The starting design was a nanobody of 121 residues, modelled against elongation factor P from Francisella tularensis. It lay across a set of the target's strands and the loops adjoining them, making contact through its framework as well as its three CDR loops.

Target sequence: MASYSTNEFKGGLKVLIDGNPMVIVENEFVKPGKGQAFNRVKLKNLLNDRVVEKTFKSGESVEAADVEELTTVYSYFDGDSYVFMHPETFEQYMVSEEALGETKKWLKDQDEYQVILFNGQPISIIAANFVNLEIIETDPGLKGDTAGTGGKPATLSTGAVVRVPLFVQTGEIIKVDTRTSTYVSRVKD

Starting nanobody sequence: DVQLVESGGGLVQAGGSLRLSCAASGFIDENDALYWGRQAPGKGREWVSFIKGDGAYIAYASSVKGRFTISRDNAKNTLYLQMNNLKPEDTALYYCAKRNDSSSGRFKASWGQGTQVTVSS

This is the structural model for those sequences.
């Protein structure tokens, strides 16, 4: 029902392009010296996370996508699906392993995740930018080794592997940037 | 339409045990999932334990694994939670809930009024 014209385009707008739910991540209005004004738009496909660029003539319209983003808490695996729960209403969202995707690397009991719904169905789960996870296995570092050139692999409690500085040891809790899968710091306490 | 009534809460010293019961007033399909949740003062509700089918799948929150045991008696329409080695951080209002089948997407659980568990140090 709803549609948007180019003068309504802004970051965060959810649109339907060729049947795919997209979010506008960048919008540039261009008025050339000759020719029609247009919008140069970067769109992220919410099904596969790929970014594409499209040009829209000024005044073109696109259909709105039925996309919801909900803050939830990871609760449990029920033998088939990963179950996320809304912390206030207690509504539960059953998420397939496919929709969970790479976020499984960061999945921690009772942590918050964004559930993305398209037409009422969960299509993806987004982890917080940073997560604190315990190292369950890594090699001892050698004294004097440089930690900043690659470090050593460490296996986290979730099974994910990240590289850490050589001074970091098994049993420590580390902060990880989930967007880049990189070590940020040790967590004291 | 099923009404769920929790019982068995109380005051217990750390290291002690309690057994919670959740009686259903109506039919519970053996394929329905049943679970326990809890809410501590000033905190949101958290999931504690889950049982599906006739016990074919059981899961526990990491904070209670190894200490709590969920079970169900379908003939008595009753869900149980055996809580051993209780800690002060287990202090909460405990709720049982029913989840109909494993349909995909989204749903709300039906749950009871709760039974208070207080663990003193």

Every structure and outcome described here came from computational prediction, and none was confirmed by experiment. Residues are numbered sequentially along each chain, without an antibody numbering scheme.

In CDR3, the backbones of Gly105 and Phe107 hydrogen-bonded to the backbones of target Met94 and Gln92. Binder Arg106 formed salt bridges with target Glu68 and Glu91, while binder Arg99 and Lys52 paired with target Asp78 and Asp80, respectively. In CDR2, Phe50 and Tyr57 covered the target stretch from Tyr76 to Gly79, and in CDR1, Tyr35 hydrogen-bonded to target Gln92. From the framework, Arg45 rested on target Phe90, and Trp47 on target Ser75 and Tyr76. This design was the first baseline, meaning the best design so far, to which each round's mutations were applied.

Round 1 changed Tyr57 to Gln, and predicted binding stayed about the same. The tyrosine had lain along target Phe77, Asp78 and Gly79 and hydrogen-bonded to the Phe77 backbone, whereas glutamine reached only Gly79. New contacts elsewhere, including binder Tyr35 against target Met85 and Phe90, may have compensated. The mutation was not kept.

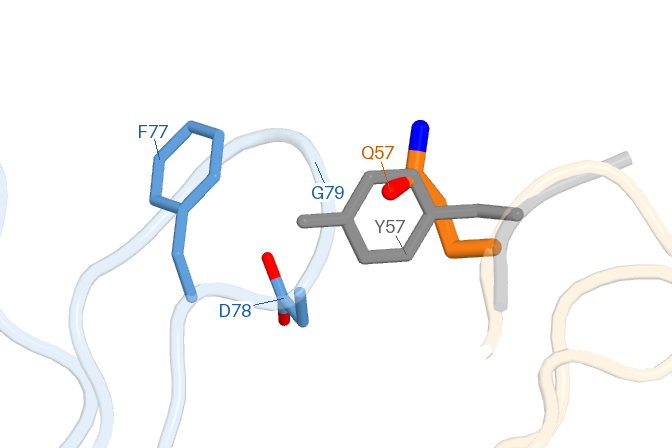
Tyr57 to Gln beside target Phe77, Asp78 and Gly79, with the old side chain gray, the new one orange and target residues blue. Here and below, any dashes link polar atoms that lie close in one sampled model; the text counts only contacts that most of the models share.

In round 2, Phe107 to Ser left the modelled interaction essentially unchanged, and the baseline stood. Serine retained both the backbone hydrogen bond to target Gln92 and the contact with target Met94. A bond between backbones needs no particular side chain, which probably explains why the ring could go.

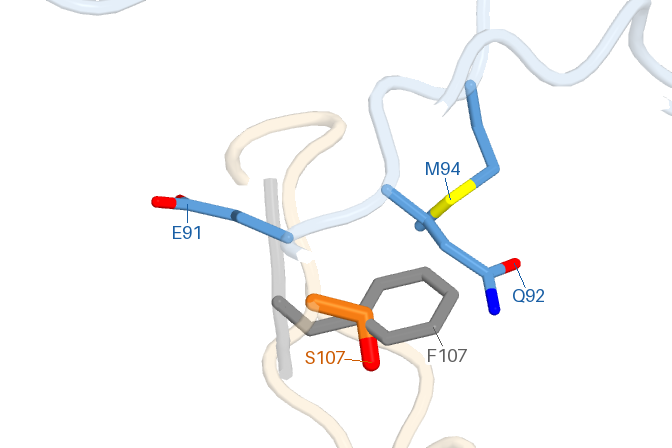
Phe107 to Ser near target Glu91, Gln92 and Met94.

Round 3 combined Tyr57 to Phe, Ser102 to Ile, Phe107 to Tyr and Lys108 to Val, and was predicted to bind about as well as the baseline. Without the hydroxyl, Phe57 lost the hydrogen bond to target Phe77 but covered the same surface. Ile102 came against target Glu91 as the shorter Val108 drew away from it. None was carried forward.

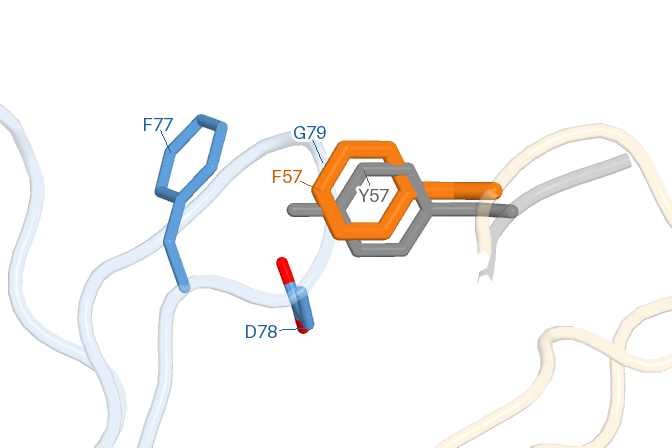
Tyr57 to Phe alongside target Phe77, Asp78 and Gly79.

Gly53 to Asp, Ser102 to Leu, Ser103 to Gly and Lys108 to Val followed in round 4, with no real change in predicted binding. Asp53 and Gly103 had no lasting contact with the target, Leu102 only grazed target Glu91, and Val108 took over the lysine's contact with that glutamate. The set was dropped.

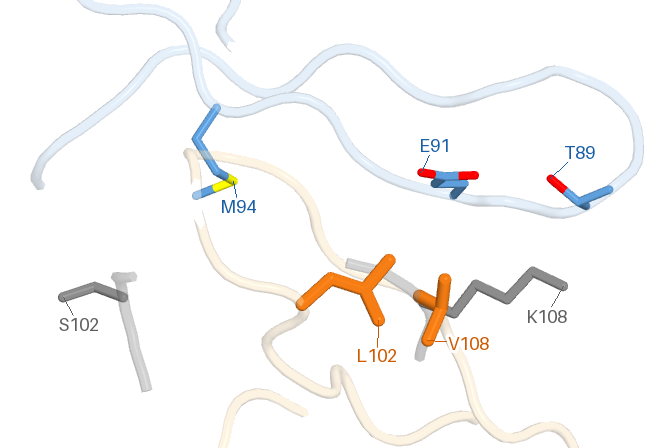
Lys108 to Val and Ser102 to Leu, with target Thr89, Glu91 and Met94.

Round 5 made Tyr57 to Phe, Arg99 to Asn and Lys108 to Val, and the modelled interaction got weaker. Arginine had offered a salt bridge to target Asp78 and a hydrogen bond to target Tyr76. The short, neutral asparagine bonded to target Gln92 instead, and the whole nanobody shifted. Since the other two mutations had been tolerated in round 3, Asn99 was the likeliest cause, though it was not tested alone. The baseline remained.

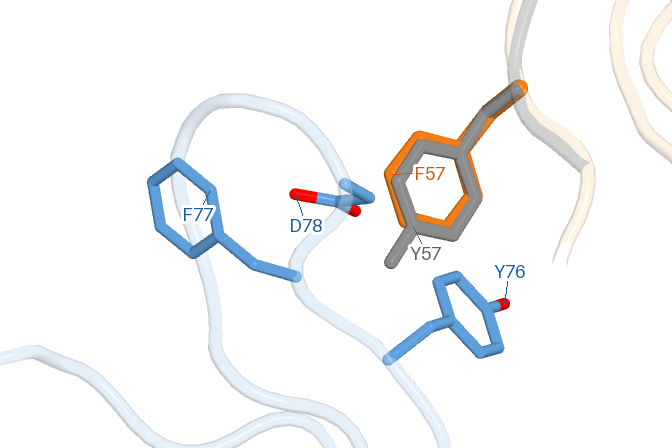
Tyr57 to Phe near target Tyr76, Phe77 and Asp78, with the old binder superimposed on the new pose.

Round 6 tested Lys108 to Val alone, and predicted binding held level. The lysine's contact with target Glu91 disappeared, while binder Trp47 settled against target Met85 and Phe90. The long, positive side chain thus seemed dispensable, but valine offered no advantage and was not kept.

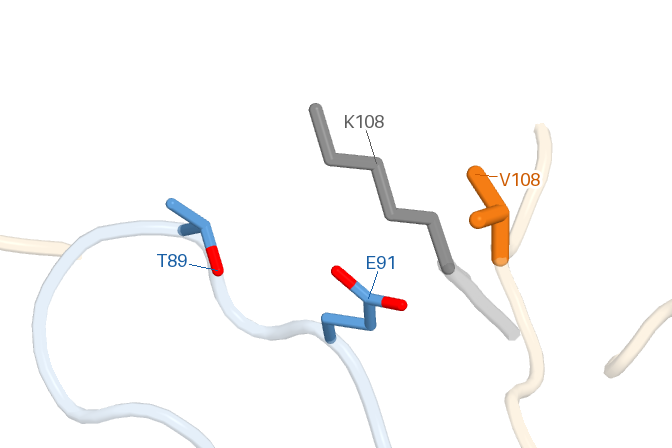
Lys108 to Val, shown with target Thr89 and Glu91.

In round 7, Arg106 to Tyr, Phe107 to Arg, Lys108 to Arg and Ala109 to Gln together made little difference to the modelled interaction. Tyr106 gave up the salt bridges but still lay against target Glu91 and Tyr93. Arg107 preserved the backbone bond to target Gln92, and Gln109 bonded to the backbone of target Phe90. This part of CDR3 appeared to accept quite varied side chains. The baseline was unchanged.

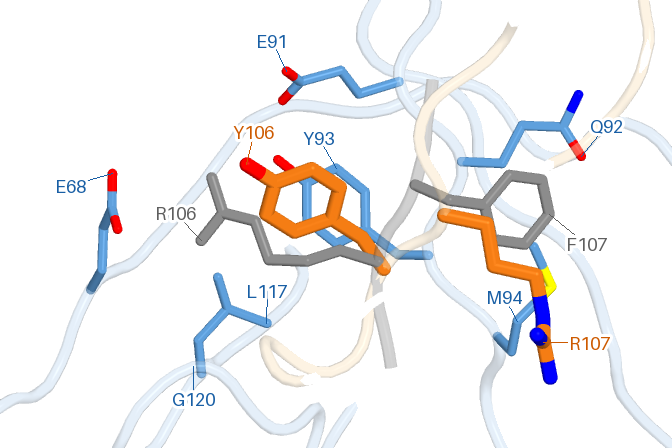
Arg106 to Tyr and Phe107 to Arg among target Glu68, Glu91, Gln92, Tyr93 and Met94.

Round 8 introduced Ser103 to Gly, Phe107 to Tyr and Lys108 to Thr, and the design was predicted to bind much as before. Tyr107 and Thr108 reproduced their predecessors' contacts, and Gly103 surrendered only a faint touch on target Met94. These mutations were set aside.

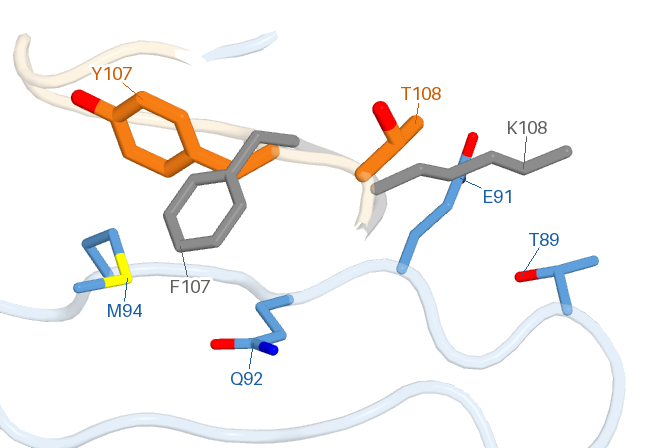
Phe107 to Tyr and Lys108 to Thr beside target Thr89, Glu91, Gln92 and Met94.

With Arg99 to Ser, Ser104 to Pro and Phe107 to Tyr, round 9 came out about even in predicted binding. Ser99 lost the links to target Tyr76 and Asp78, and the nanobody moved. The Pro104 backbone bonded to target Gln121, and binder Arg45 traded target Phe90 for Glu88. Losing Arg99 was therefore not always costly, perhaps because a different pose could supply other contacts. Nothing was retained.

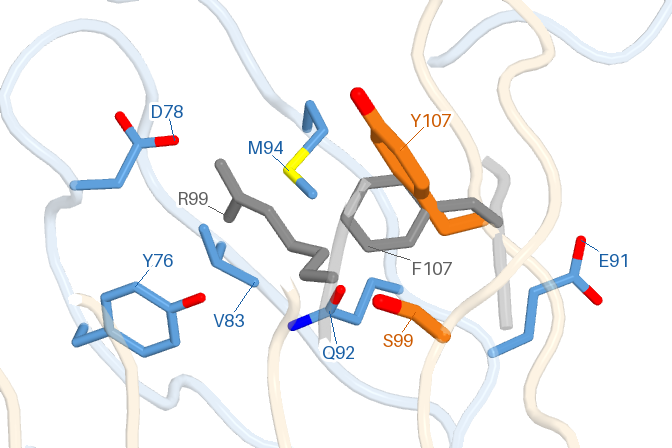
Phe107 to Tyr and Arg99 to Ser, with target Tyr76, Asp78, Gln92 and Met94.

Round 10 brought Asp32 to Ser, Tyr57 to Phe, Phe107 to Tyr and Lys108 to Val, leaving the modelled interaction about as strong as before. Binder position 32 made no stable contact in either form, and the other three behaved as in round 3, with the rings holding their places and the valine just brushing target Glu91. The starting design was still the baseline.

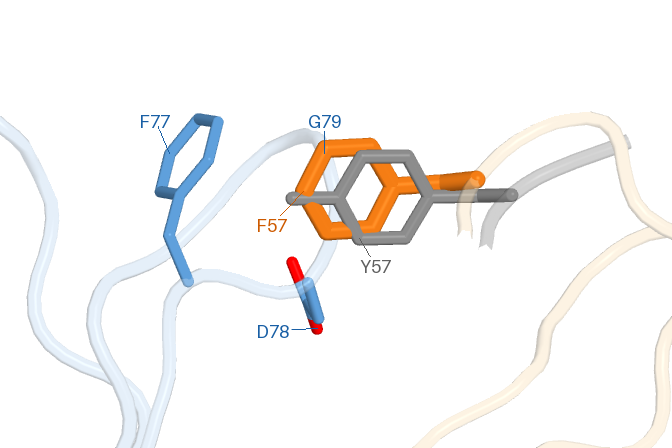
Tyr57 to Phe against target Phe77, Asp78 and Gly79.

Round 11 changed Ala109 to Pro, and the modelled interaction got slightly stronger. Alanine had hardly reached target Gln92, whereas proline sat against target Phe90. Elsewhere, binder Lys52 gained a salt bridge to target Asp78 and binder Arg99 a hydrogen bond to target Gln92, although binder Tyr57 let go of target Phe77. Proline's nonpolar ring suits an aromatic neighbour and also restricts the backbone, and either property could have helped. This design became the baseline.

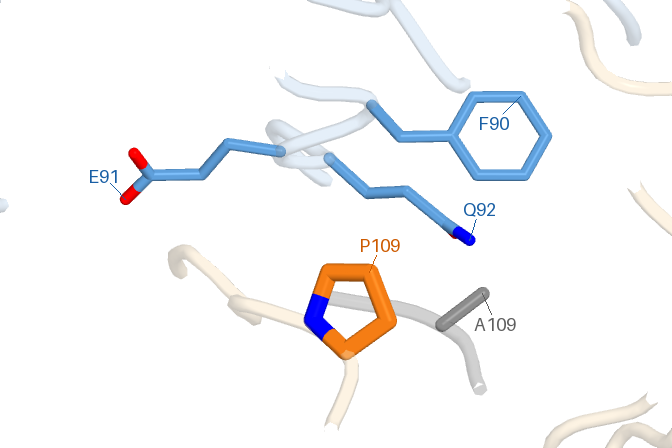
Ala109 to Pro near target Phe90, Glu91 and Gln92.

In round 12, Tyr57 to Phe on its own was predicted to bind worse, and it was not kept. Both rings touched target Asp78 and Gly79, so the local contacts did not explain the drop. The salt bridge from binder Lys52 to target Asp78 disappeared, but that alone was weak evidence of a cause.

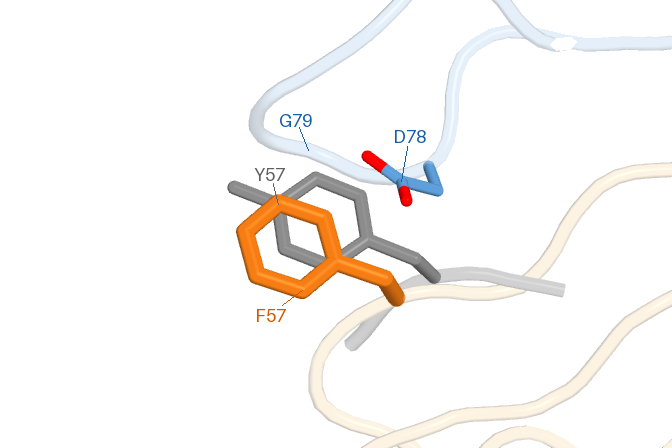
Tyr57 to Phe next to target Asp78 and Gly79.

Round 13 joined Asn31 to Asp, Tyr57 to Phe, Arg99 to Gln and Phe107 to Tyr, and the modelled interaction weakened. Neutral Gln99 could not maintain the salt bridge to target Asp78, the pose changed, and binder Tyr35 lost its hold on target Gln92. The missing charge may have mattered, but Phe57 had already been unfavorable by itself on this baseline. The set was discarded.

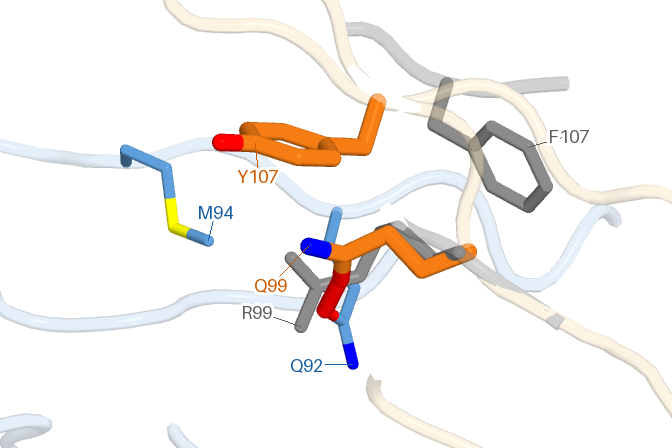
Arg99 to Gln and Phe107 to Tyr near target Gln92 and Met94, with the old binder overlaid on the new pose.

Ser102 to Ile, in round 14, had no appreciable effect on predicted binding and was not adopted. Serine had skimmed target Asp78, Ser81 and Met94, while isoleucine found no consistent partner. The bridge from binder Lys52 to target Asp78 vanished here without penalty, making it a poor explanation for round 12.

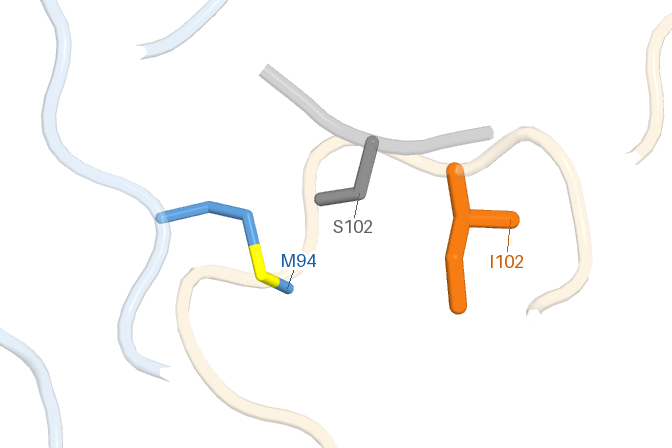
Ser102 to Ile, shown with target Met94.

Round 15 made Glu30 to Ser, Tyr57 to Phe and Arg99 to Gln, giving a design predicted to bind worse. Ser30 stayed off the interface. Gln99 hydrogen-bonded to target Tyr76 and Gln92 but lacked the charge to pair with target Asp78. Once more its effect could not be separated from that of Phe57, and the baseline stood.

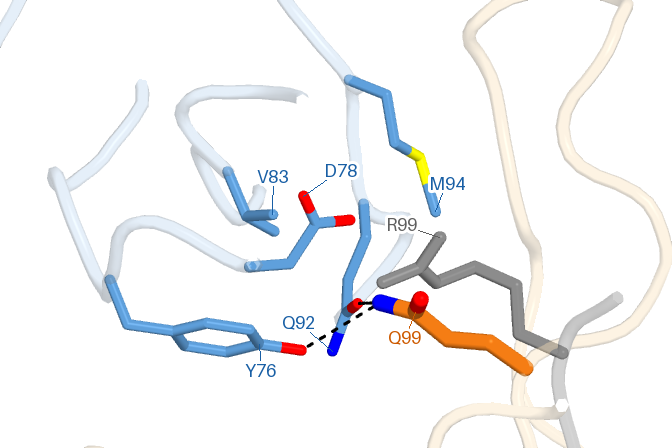
Arg99 to Gln among target Tyr76, Asp78, Val83, Gln92 and Met94.

Round 16 tried Gly53 to Ser, Tyr57 to Phe and Phe107 to Tyr, and the modelled interaction was comparable to the baseline. Ser53 made no regular contact, and Tyr107 kept the backbone bond to target Gln92. Unlike in round 12, Phe57 reached target Phe77, and the backbone of binder Ser104 bonded to target Gln121, possibly offsetting losses elsewhere. The mutations were left behind.

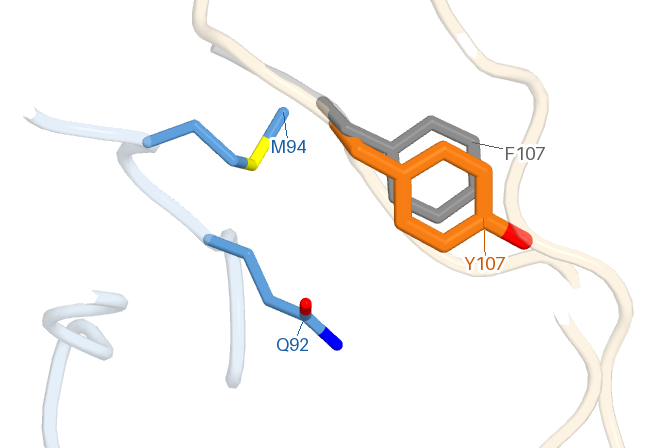
Phe107 to Tyr beside target Gln92 and Met94.

In round 17, Asp29 to Phe, Asn31 to Asp, Tyr57 to Phe and Ser102 to Ile produced a design predicted to bind slightly better. Phe57 extended over target Phe77 as well as Asp78 and Gly79, Ile102 leaned on target Glu91, and binder Ser62 gained a hydrogen bond to target Asp109. Neither CDR1 mutation made a lasting contact. As Phe57 and Ile102 had not helped singly, the gain presumably came from the combination or from an indirect effect of CDR1. All four joined Pro109 in the baseline.

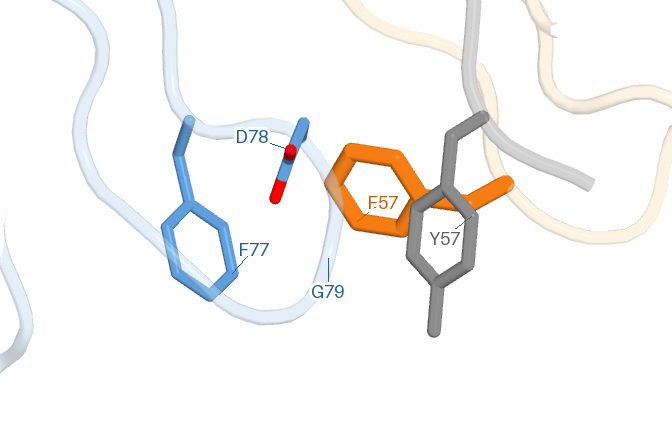
Tyr57 to Phe, with target Phe77, Asp78 and Gly79.

Round 18 combined Tyr35 to Ser, Phe50 to Tyr and Arg106 to Leu, and the modelled interaction got stronger. The small Ser35 gave up the hydrogen bond to target Gln92, while Tyr50 stayed against target Tyr76 and Asp78. Leu106 lost the salt bridge to target Glu91 and a bond to the backbone of target Gly120, but remained on target Tyr93, and binder Lys108 picked up contact with Glu91. Leucine may suit that aromatic surface because it can cover it without burying a charge. Still, the contacts did not clearly explain the gain, and no single mutation could be credited. All three were carried forward.

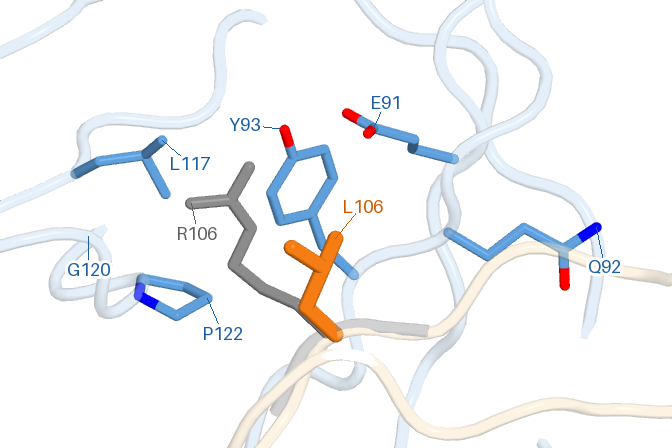
Arg106 to Leu among target Glu91, Tyr93, Leu117, Gly120 and Pro122.

Round 19 changed Phe107 to Tyr, and predicted binding scarcely moved. Tyrosine kept the backbone bond to target Gln92 and the contact with target Met94, but no longer nestled against target Val83 or Gln92. The added hydroxyl found no evident partner, and Phe107 stayed.

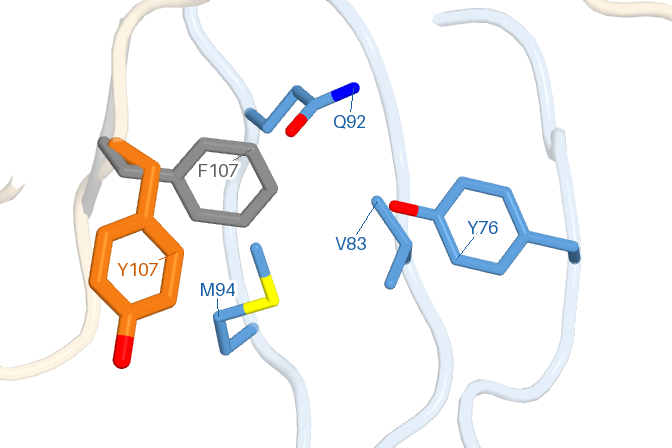
Phe107 to Tyr near target Tyr76, Val83, Gln92 and Met94.

The best design overall was the one from round 18. It carried Asp29 to Phe, Asn31 to Asp, Tyr35 to Ser, Phe50 to Tyr, Tyr57 to Phe, Ser102 to Ile, Arg106 to Leu and Ala109 to Pro. It was predicted to bind far better than the starting design, with moderate confidence in the modelled interface.

Final nanobody sequence: DVQLVESGGGLVQAGGSLRLSCAASGFIFEDDALSWGRQAPGKGREWVSYIKGDGAFIAYASSVKGRFTISRDNAKNTLYLQMNNLKPEDTALYYCAKRNDISSGLFKPSWGQGTQVTVSS

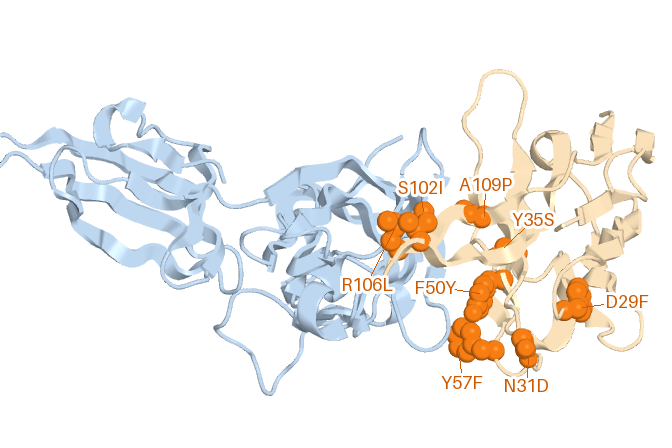
The whole final complex, with the target pale blue, the binder pale orange and side chains that differ from the start as orange spheres.

Against this target, the predictions favored a CDR3 whose backbone paired with target Met94 and Gln92 through binder positions 105 and 107. The side chain at 107 could vary widely. Proline at binder position 109 gave the only gain traceable to one mutation, a slight one. Leucine at 106, resting on target Tyr93, was favored in company with a small Ser35 and an aromatic Tyr50, so salt bridges from 106 were not required.

Along target Tyr76 to Asp80, the favored design placed rings at binder positions 50 and 57, with positive Arg99 and Lys52 facing the aspartates. The framework completed the interface, with Arg45 on target Phe90, Trp47 on target Ser75 and Tyr76, Glu46 on target Gln110 and Ser62 bonded to target Asp109. The predictions argued against Tyr57 to Phe as an isolated change. They also suggested caution in removing Arg99, since designs with a neutral residue there were predicted to bind worse or at best about the same, although that change was never tested alone.